The target was a DNA-binding transcriptional regulator of the ArsR family, from Actinomycetota.

Target sequence: MSNRSSVVVADRGELPGRPSEEEVRELARVFGLLADPGRLRLMAALRECDEMCVCDLAASAGQSVSAASHALRLLRAHRVVKVRRAGRTAHYSLADSHVRMLLDLAVTHIGHGDV

Starting antibody Fv, with VH and VL each numbered sequentially: VH: QVQLQQPGAEVVKPGASVRLSCKASGYIFRNNRMNWVKQRPGQGLEWIGNIRPSDGETNHNEKFKSKATLTADTSSSTAYMQLSSLTSDDSAVYYCARGRGAGYPFNYWGQGTTLTVSS VL: DVQMTQSPASLSVSVGETVTITCRASENLNGNLAWYQQKQGKSPQLLVYAASMLAAGVPSRFSGSGSGTQYSLKINSLQSEDFGSYYCQHDSSSPVTFGSGTKLEIK

Co-folded model of the target and the binder:
């Protein structure tokens, strides 16, 4: 399932090449997901931990468990987060280092880096 | 402020076992794996394994699977590593360290426990 | 297991020089590579994560680069406080492995 980019041939060495039309649409979908303060609160909580269950995430983000669960499923569908199941409990984490790096850069950009 | 507190030194006899501790504060202990790293004098760093405190699940470097037993007590926010059948090869500094997933490596380290196995 | 080849093993340099330490992996790390500094008698300290991101408080004379299987740590205008050992580390798979280390000695 992670082979969705198998037909792309425009990759570059140190920097990614210009995105294809399909990649632009996927980027737009991902950034659209990130444009929501509720989802950003969930991602901020995950940025500070290895993983969190849905109930801890809901509490941290000031959301109901139902709202947090729905938001996490959307984020997972676009590979922004991933899930590990332990019995009945779902534990979420950021999908990879690039998602974490994107969040770190964004937070630094908005002014936290002046200290 | 994240802190990982370890005893400074332990001296033990060959053949014995020892349990090293790492007390965590300043973060949600159960949500974060605790890692253990070995460093022999003048040598590099070796990853021993880690433990998920919430359920006790562990990952081990195969080299240390029979040597090291990892446990965690969430009520005291303390991780433990028991080393068994000690030999002089086990004399080293042992660090605990916290990481936060792929690409976000060990950003908090304990000060290390110096273990001396001497006859 | 991912094999990590770090070079050089040791290096003697003067203050003000530029140093490059390299780390090569046996497989693609996809940028999941960190660098640590360890001063004698101290815990390792994170310098670089995700191949190129400086950890908080790390001076800008340090920089990380690389992708795939080849990574570098560069120290511009070396300062006397930069001596110690340097280690690369991947965390892209289990087991986590470290490079063998580079001992940096100030002349």
């Amino acid at each position: 399932m992670s082979n969705r980019s198998s037909v792309v041939v425009a990759d570059r060495g140190e920097l990614p090449g210009r995105p294809s039309e399909e990649e632009v649409r996927e980027l737009a979908r991902v950034f659209g997901l990130l444009a929501d303060p509720g989802r950003l609160r969930l991602m901020a909580a995950l940025r500070e931990c290895d993983e969190m269950c849905v109930c801890d995430l809901a509490a941290s983000a000031g959301q109901s468990v139902s709202a947090a669960s729905h938001a996490l499923r959307l984020l997972r569908a676009h590979r922004v987060v991933k899930v590990r199941r332990a019995g009945r409990t779902a534990h979420y984490s950021l999908a990879d280092s690039h998602v974490r790096m994107l969040l770190d850069l964004a937070v630094t950009h908005i002014g936290h880096g002046d200290v | 402020q994240v802190q990982l507190q370890q005893p400074g030194a332990e001296v033990v006899k060959p053949g014995a076992s020892v349990r090293l501790s790492c007390k965590a504060s300043g973060y949600i202990f159960r949500n974060n794996r605790m890692n253990w790293v070995k460093q022999r004098p003048g040598q590099g760093l070796e990853w021993i394994g880690n433990i998920r405190p919430s359920d006790g699940e562990t990952n081990h470097n195969e080299k240390f699977k029979s040597k090291a037993t990892l446990t965690a007590d969430t009520s005291s926010s303390t991780a433990y590593m028991q080393l068994s059948s000690l030999t002089s090869d086990d004399s080293a500094v042992y660090y605990c360290a916290r990481g936060r997933g792929a690409g976000y490596p060990f950003n908090y380290w304990g000060q290390g426990t110096t273990l001396t196995v001497s006859s | 297991d991912v094999q990590m080849t770090q070079s050089p093993a040791s290096l003697s340099v003067s203050v003000g020089e530029t140093v490059t330490i390299t780390c090569r992996a046996s497989e693609n790390l996809n940028g999941n590579l960190a660098w640590y500094q360890q001063k004698q008698g101290k815990s390792p300290q994170l310098l670089v994560y995700a191949a190129s991101m400086l950890a908080a408080g790390v001076p800008s004379r340090f920089s990380g680069s690389g992708s795939g299987t080849q990574y570098s740590l560069k120290i511009n205008s070396l300062q006397s406080e930069d001596f110690g050992s340097y280690y690369c580390q991947h965390d892209s798979s289990s087991p986590v492995t470290f490079g063998s280390g580079t001992k940096l000695e100030i002349k």

All structures and binding effects described here were predicted by a model, and none was measured in an experiment.

## Mutant 1: VL M53F

VL M53, in CDR-L2, rested against M101 and L105 on a target helix. Replacing it with phenylalanine was predicted to leave binding about the same, so the starting design was kept.

The ring touched the same two residues plus target D104, and the binding pose shifted. This hydrophobic patch apparently accepted an aromatic side chain without gaining anything from it.

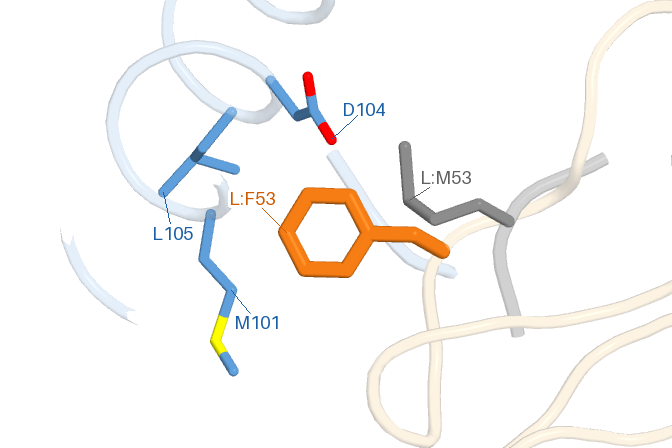
VL M53F beside target M101, D104 and L105, with the old side chain in gray, the new one in orange and target residues in blue. Each close-up shows one of several predicted models, with close polar atoms joined by dashes; the text goes by what most predictions agree on, which may be fewer bonds.

## Mutant 2: VH N31H and Y104M

This mutant paired VH N31H in CDR-H1 with VH Y104M in CDR-H3. The asparagine had touched target C49 and M52 and shared a backbone-to-backbone hydrogen bond with E51, while the tyrosine had leaned on target R100. Together, the replacements were predicted to improve binding, making this the best design so far.

The histidine kept the backbone bond, lay against target E51, M52 and C53, and added a hydrogen bond to D56. The methionine still touched target R100. A ring that can both pack and hydrogen bond plausibly suited this partly acidic surface, but neither replacement was tested alone, so the credit could not be divided.

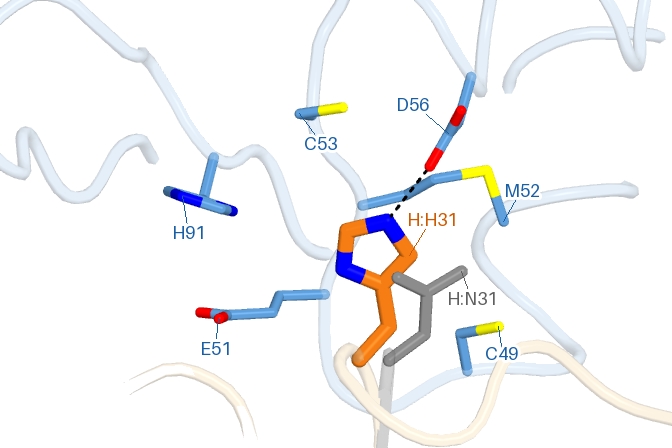
VH N31H with target C49, E51, M52, C53 and D56.

## Mutant 3: VH G101D

VH G101, in CDR-H3, hydrogen bonded to target D50 through its backbone. An aspartate here was predicted to impair binding severely.

The antibody could no longer be placed on the target with confidence, so there were no new contacts to interpret. Adding both bulk and negative charge next to target D50 was a likely cause.

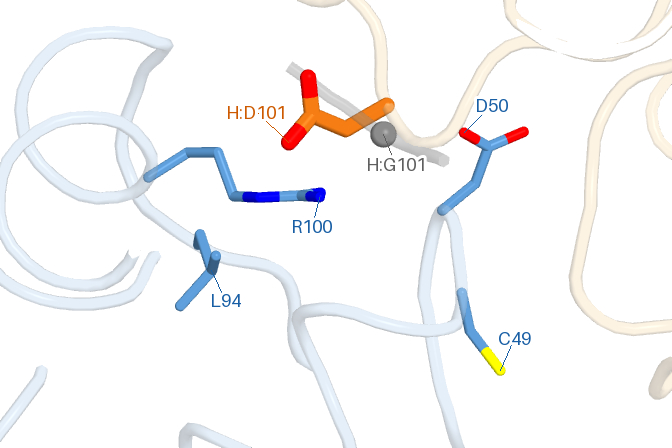
VH G101D with target C49, D50, L94 and R100.

## Mutant 4: VH G101Y

The same glycine, with its backbone bond to target D50, was next replaced by tyrosine. This was predicted to impair binding greatly.

The tyrosine pressed against target R47, D50 and R100, but the backbone bond was gone. Two nearby hydrogen bonds also disappeared, from VH R98 to target E48 and from VH R100 to target R100. The loop seemed to make room for the ring at the expense of its polar contacts.

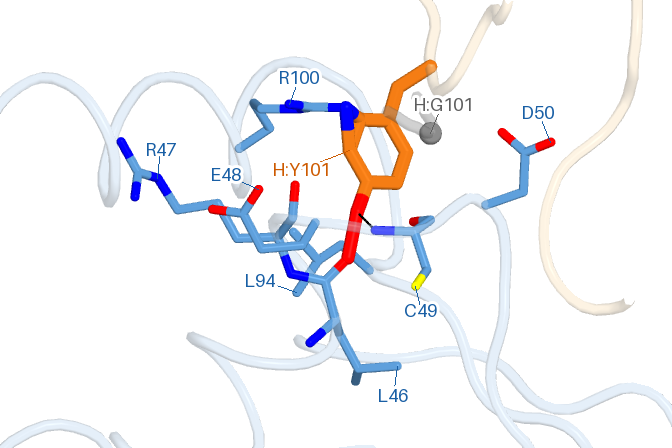
VH G101Y among target residues including R47, E48, D50 and R100.

## Mutant 5: VH G101T

VH G101T put a small, neutral side chain on the residue whose backbone met target D50. It was predicted to impair binding, though less than aspartate or tyrosine, and glycine stayed.

Threonine preserved the bond to target D50. However, neighboring VH R100 lost its backbone hydrogen bond to target R100 and simply lay against it. Taken together, the three replacements suggested that this position had little room for a side chain, or needed glycine's backbone freedom.

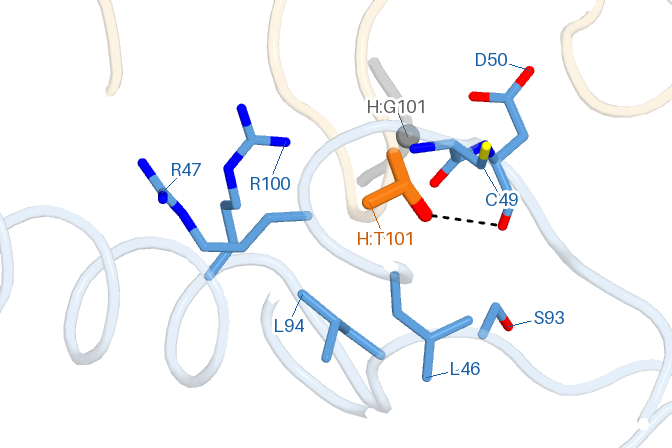
VH G101T among target residues including R47, C49, D50 and R100.

## Mutant 6: VH P105G

VH P105, a CDR-H3 proline with no lasting target contact, became glycine. The replacement was predicted to improve binding and was carried forward.

Glycine made no lasting contact either, but VH R100 gained a contact with target C49 while losing a salt bridge to E48. Removing proline's rigid ring may have let the loop settle more comfortably, although the contacts alone did not explain the gain.

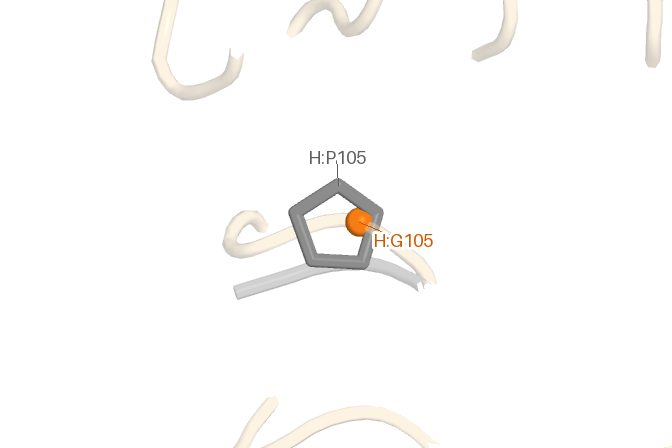
VH P105G, with no target residue near enough to be drawn.

## Mutant 7: VH R100F

VH R100, in CDR-H3, formed a salt bridge with target D104, hydrogen bonded to the backbone of R47, and lay against E48 and C49. Its own backbone bonded to target R100, though its positive charge sat close to both of those target arginines. Exchanging it for phenylalanine was predicted to impair binding sharply.

The ring touched target E48, C49 and R100 but made none of the polar bonds. Those bonds were probably worth much more than any relief from charge repulsion.

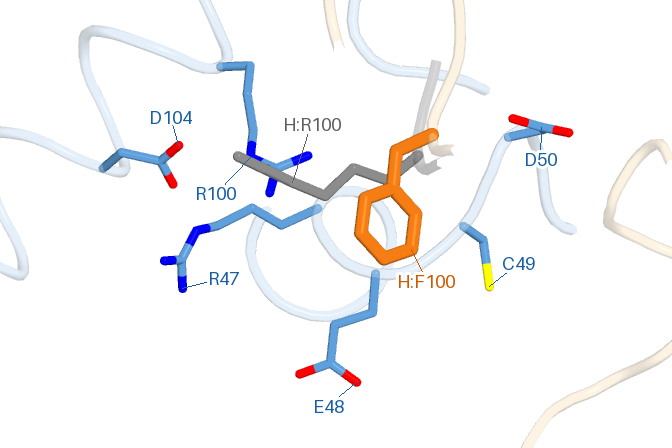
VH R100F with target R47, E48, C49, R100 and D104.

## Mutant 8: VH R98T and R100Y

Two CDR-H3 arginines changed at once. VH R98, which hydrogen bonded to the backbone of target E48, became threonine, and VH R100, which linked target R47 and D104, became tyrosine. The pair was predicted to impair binding severely.

No reliable pose emerged. Threonine is much shorter than arginine and tyrosine cannot supply its charge, so either or both could have loosened the loop's hold.

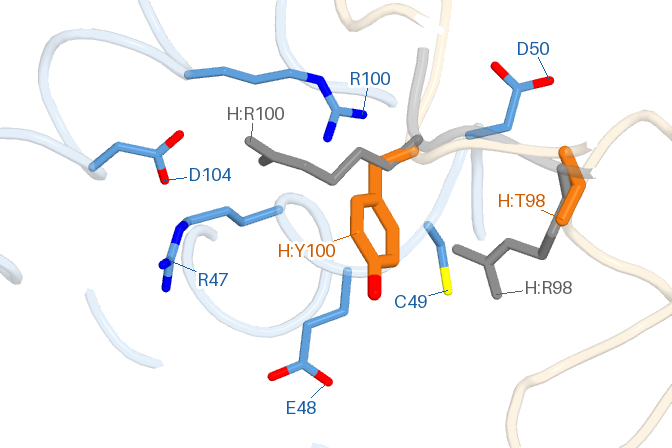
VH R98T and R100Y with target R47, E48, C49, R100 and D104.

## Mutant 9: VH N32P and R100G

Here VH N32P in CDR-H1 accompanied VH R100G. The asparagine had touched target C49 and hydrogen bonded to the backbone of D50, while the arginine had reached target R47 through C49, R100 and D104. This combination was predicted to impair binding by a wide margin.

The modelled complex was too uncertain for its contacts to be read. Proline restricts the backbone and cannot donate a hydrogen bond, and glycine has no side chain, so both loops may have lost an anchor. Their separate effects remained unknown.

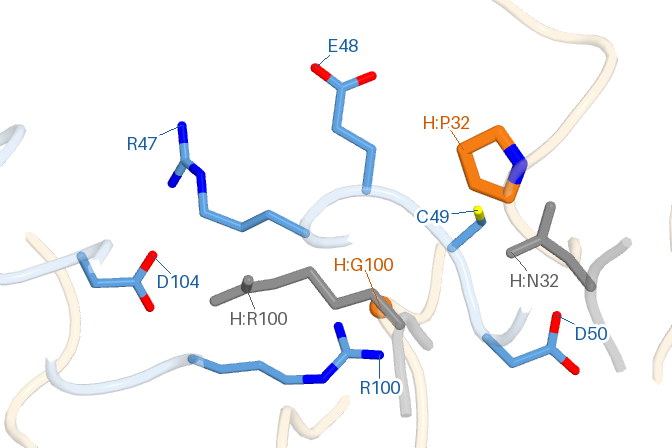
VH N32P and R100G with target R47, C49, D50, R100 and D104.

## Mutant 10: VL M53S

Serine took the place of the VL methionine that covered target M101 and L105. The replacement was predicted to impair binding and was dropped.

The serine only grazed target M101, and VH R100 lost its contact with target C49. A short polar side chain was probably unable to cover a hydrophobic patch that both methionine and phenylalanine could reach.

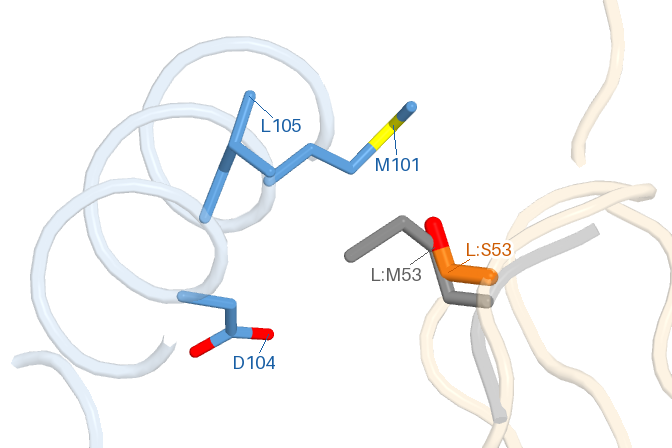
VL M53S with target M101, D104 and L105.

## Mutant 11: VL N32G

VL N32, in CDR-L1, formed a hydrogen bond with target S97. Cutting it back to glycine was predicted to improve binding, and this mutant became the best design so far.

The glycine had no persistent contact with the target, so the contacts offered no explanation. One possibility was that the asparagine's hydrogen bond had not repaid the cost of ordering that side chain and stripping water from it.

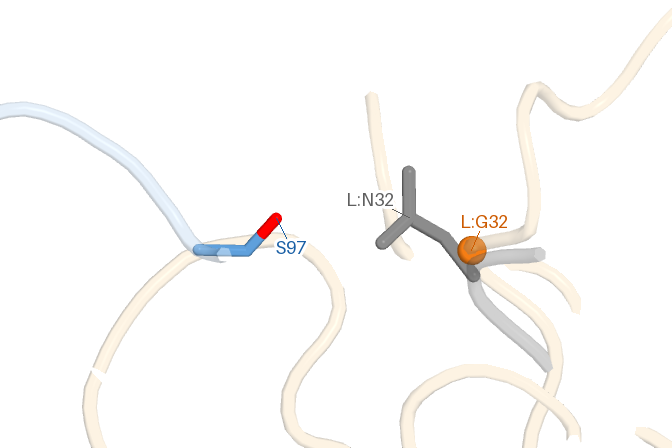
VL N32G beside target S97.

## Mutant 12: VL M53I

VL M53I offered target M101 and L105 an isoleucine in place of the similarly sized methionine. This was predicted to impair binding, so methionine remained.

Isoleucine still touched both residues. Elsewhere, VL Y49 gained packing against target D104, and VH I28 lost contact with target M52. Since phenylalanine had been tolerated while serine and isoleucine had not, the site may have needed a hydrophobic side chain with longer reach and no branch next to the backbone.

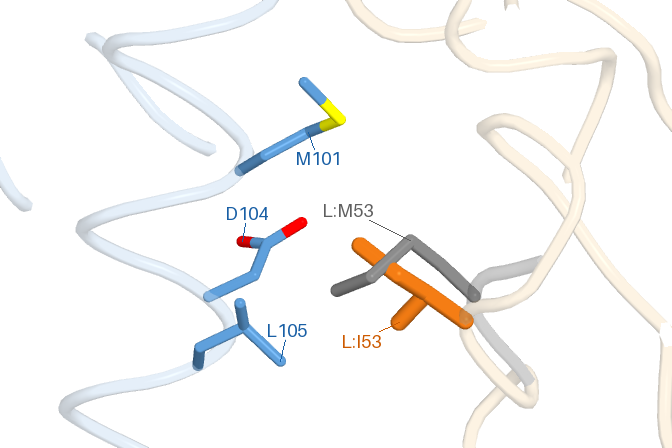
VL M53I with target M101, D104 and L105.

## Mutant 13: VH D55N

VH D55, in CDR-H2, made a salt bridge with target R84. Asparagine, nearly the same shape but uncharged, was predicted to impair binding.

It hardly reached target R84. VH H31 also lost its contacts with target C53, as did VH I28 with target M52. New contacts, including a salt bridge from VH R52 to target E51, did not compensate. The negative charge probably mattered, especially as target R84 also lay near the positive VH R52.

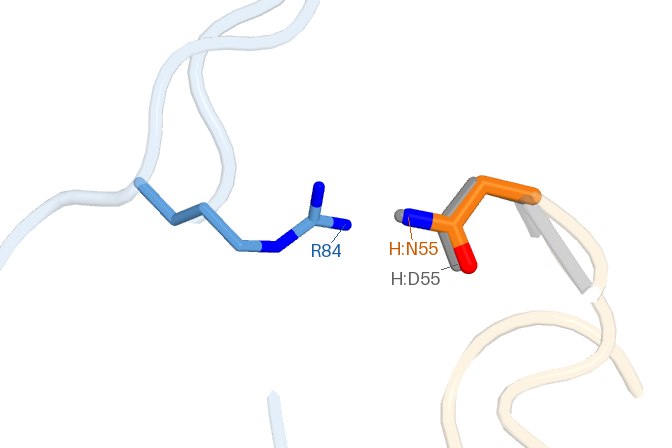
VH D55N beside target R84.

## Mutant 14: VH R100Y

VH R100Y now appeared alone, replacing the arginine that bonded to target D104 and the backbone of R47. It was predicted to impair binding heavily.

Tyrosine touched target E48 and R100 and kept the backbone hydrogen bond to the latter, but lost both of arginine's side-chain bonds. VH I28 and H31 lost contacts too. As with phenylalanine, aromatic packing seemed a poor substitute for arginine's charged, hydrogen-bonding tip.

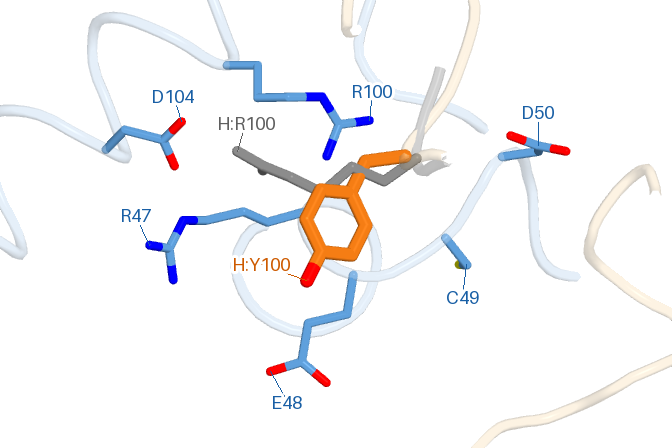
VH R100Y with target R47, E48, C49, R100 and D104.

## Mutant 15: VL Y49L

VL Y49, a framework residue, hydrogen bonded to target D104. Leucine in its place was predicted to impair binding greatly.

Leucine made no stable target contact and the pose moved. VH I28 came away from target M52 and D56, and VH H31 lost its bond to the backbone of target C53. Tyrosine's reach and hydroxyl group may therefore have helped orient the whole Fv.

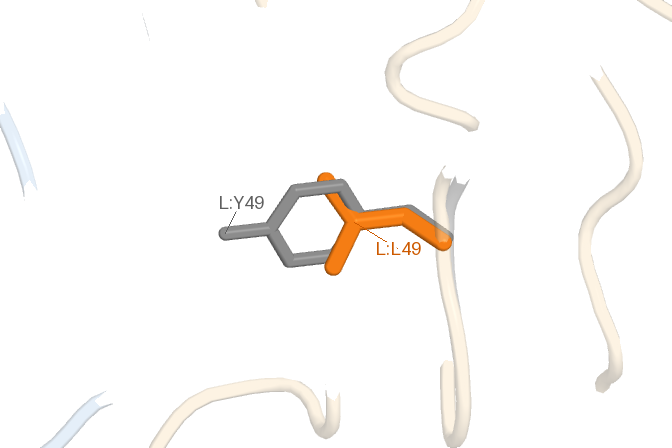
VL Y49L with the old binder laid onto the new pose and no target residue near enough to be drawn.

## Mutant 16: VH Y108L

VH Y108, at the end of CDR-H3, had no consistent contact with the target. Its replacement by leucine was predicted to impair binding, and tyrosine was retained.

Leucine did not engage the target either, but CDR-H1 contacts changed. VH H31 gained contacts with target C49 and D50 while losing some with E51 and C53, and VH I28 left target M52. The tyrosine may have supported the loops indirectly, though the contacts did not establish how.

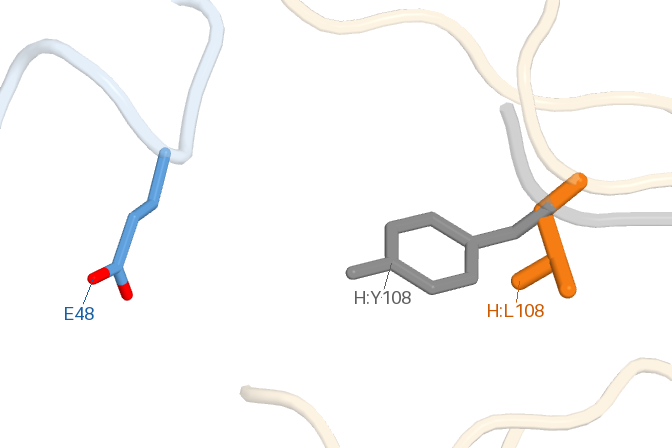
VH Y108L near target E48.

## What the predictions favored

The best design overall was mutant 11, carrying VH N31H, Y104M and P105G together with VL N32G. These replacements were collectively predicted to improve binding greatly over the start, and the interface was modelled with confidence.

Final design: VH: QVQLQQPGAEVVKPGASVRLSCKASGYIFRHNRMNWVKQRPGQGLEWIGNIRPSDGETNHNEKFKSKATLTADTSSSTAYMQLSSLTSDDSAVYYCARGRGAGMGFNYWGQGTTLTVSS VL: DVQMTQSPASLSVSVGETVTITCRASENLNGGLAWYQQKQGKSPQLLVYAASMLAAGVPSRFSGSGSGTQYSLKINSLQSEDFGSYYCQHDSSSPVTFGSGTKLEIK

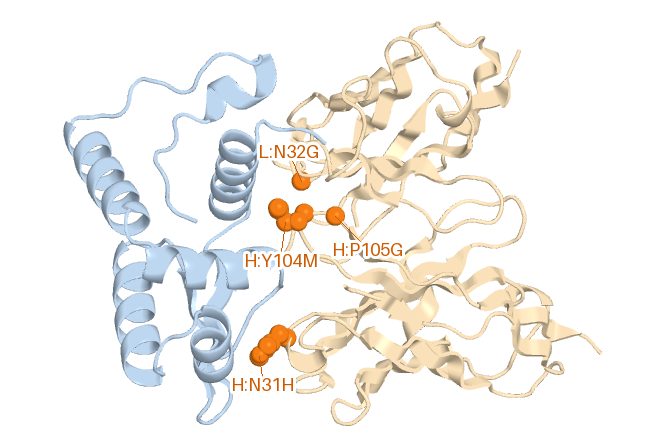
The final complex, with the target in pale blue, the binder in pale orange and side chains that differ from the start as orange spheres.

The predictions favored a binder that met target R47 through D56 with many hydrogen bonds, often involving backbone atoms. Arginine at VH 100, which also reached target D104, and glycine at VH 101 outperformed every alternative tried. VH R98 and the CDR-H1 residues I28, R30, H31, N32 and R33 completed this network, although none was tested alone. Histidine at VH 31 was favored jointly with methionine at VH 104, which lay against target S97 and R100.

Around that core, the predictions preferred an acidic residue at VH 55 for target R84, tyrosine at VL 49 for target D104, and methionine or phenylalanine at VL 53 for target M101 and L105. Positions without direct contacts counted too, with glycine favored at VH 105 and VL 32, and tyrosine at VH 108.

The predictions argued against adding a side chain at VH 101, giving up the salt bridges of VH R100 or D55, and placing serine or isoleucine at VL 53. They also disfavored exchanging tyrosine for leucine at VL 49 or VH 108.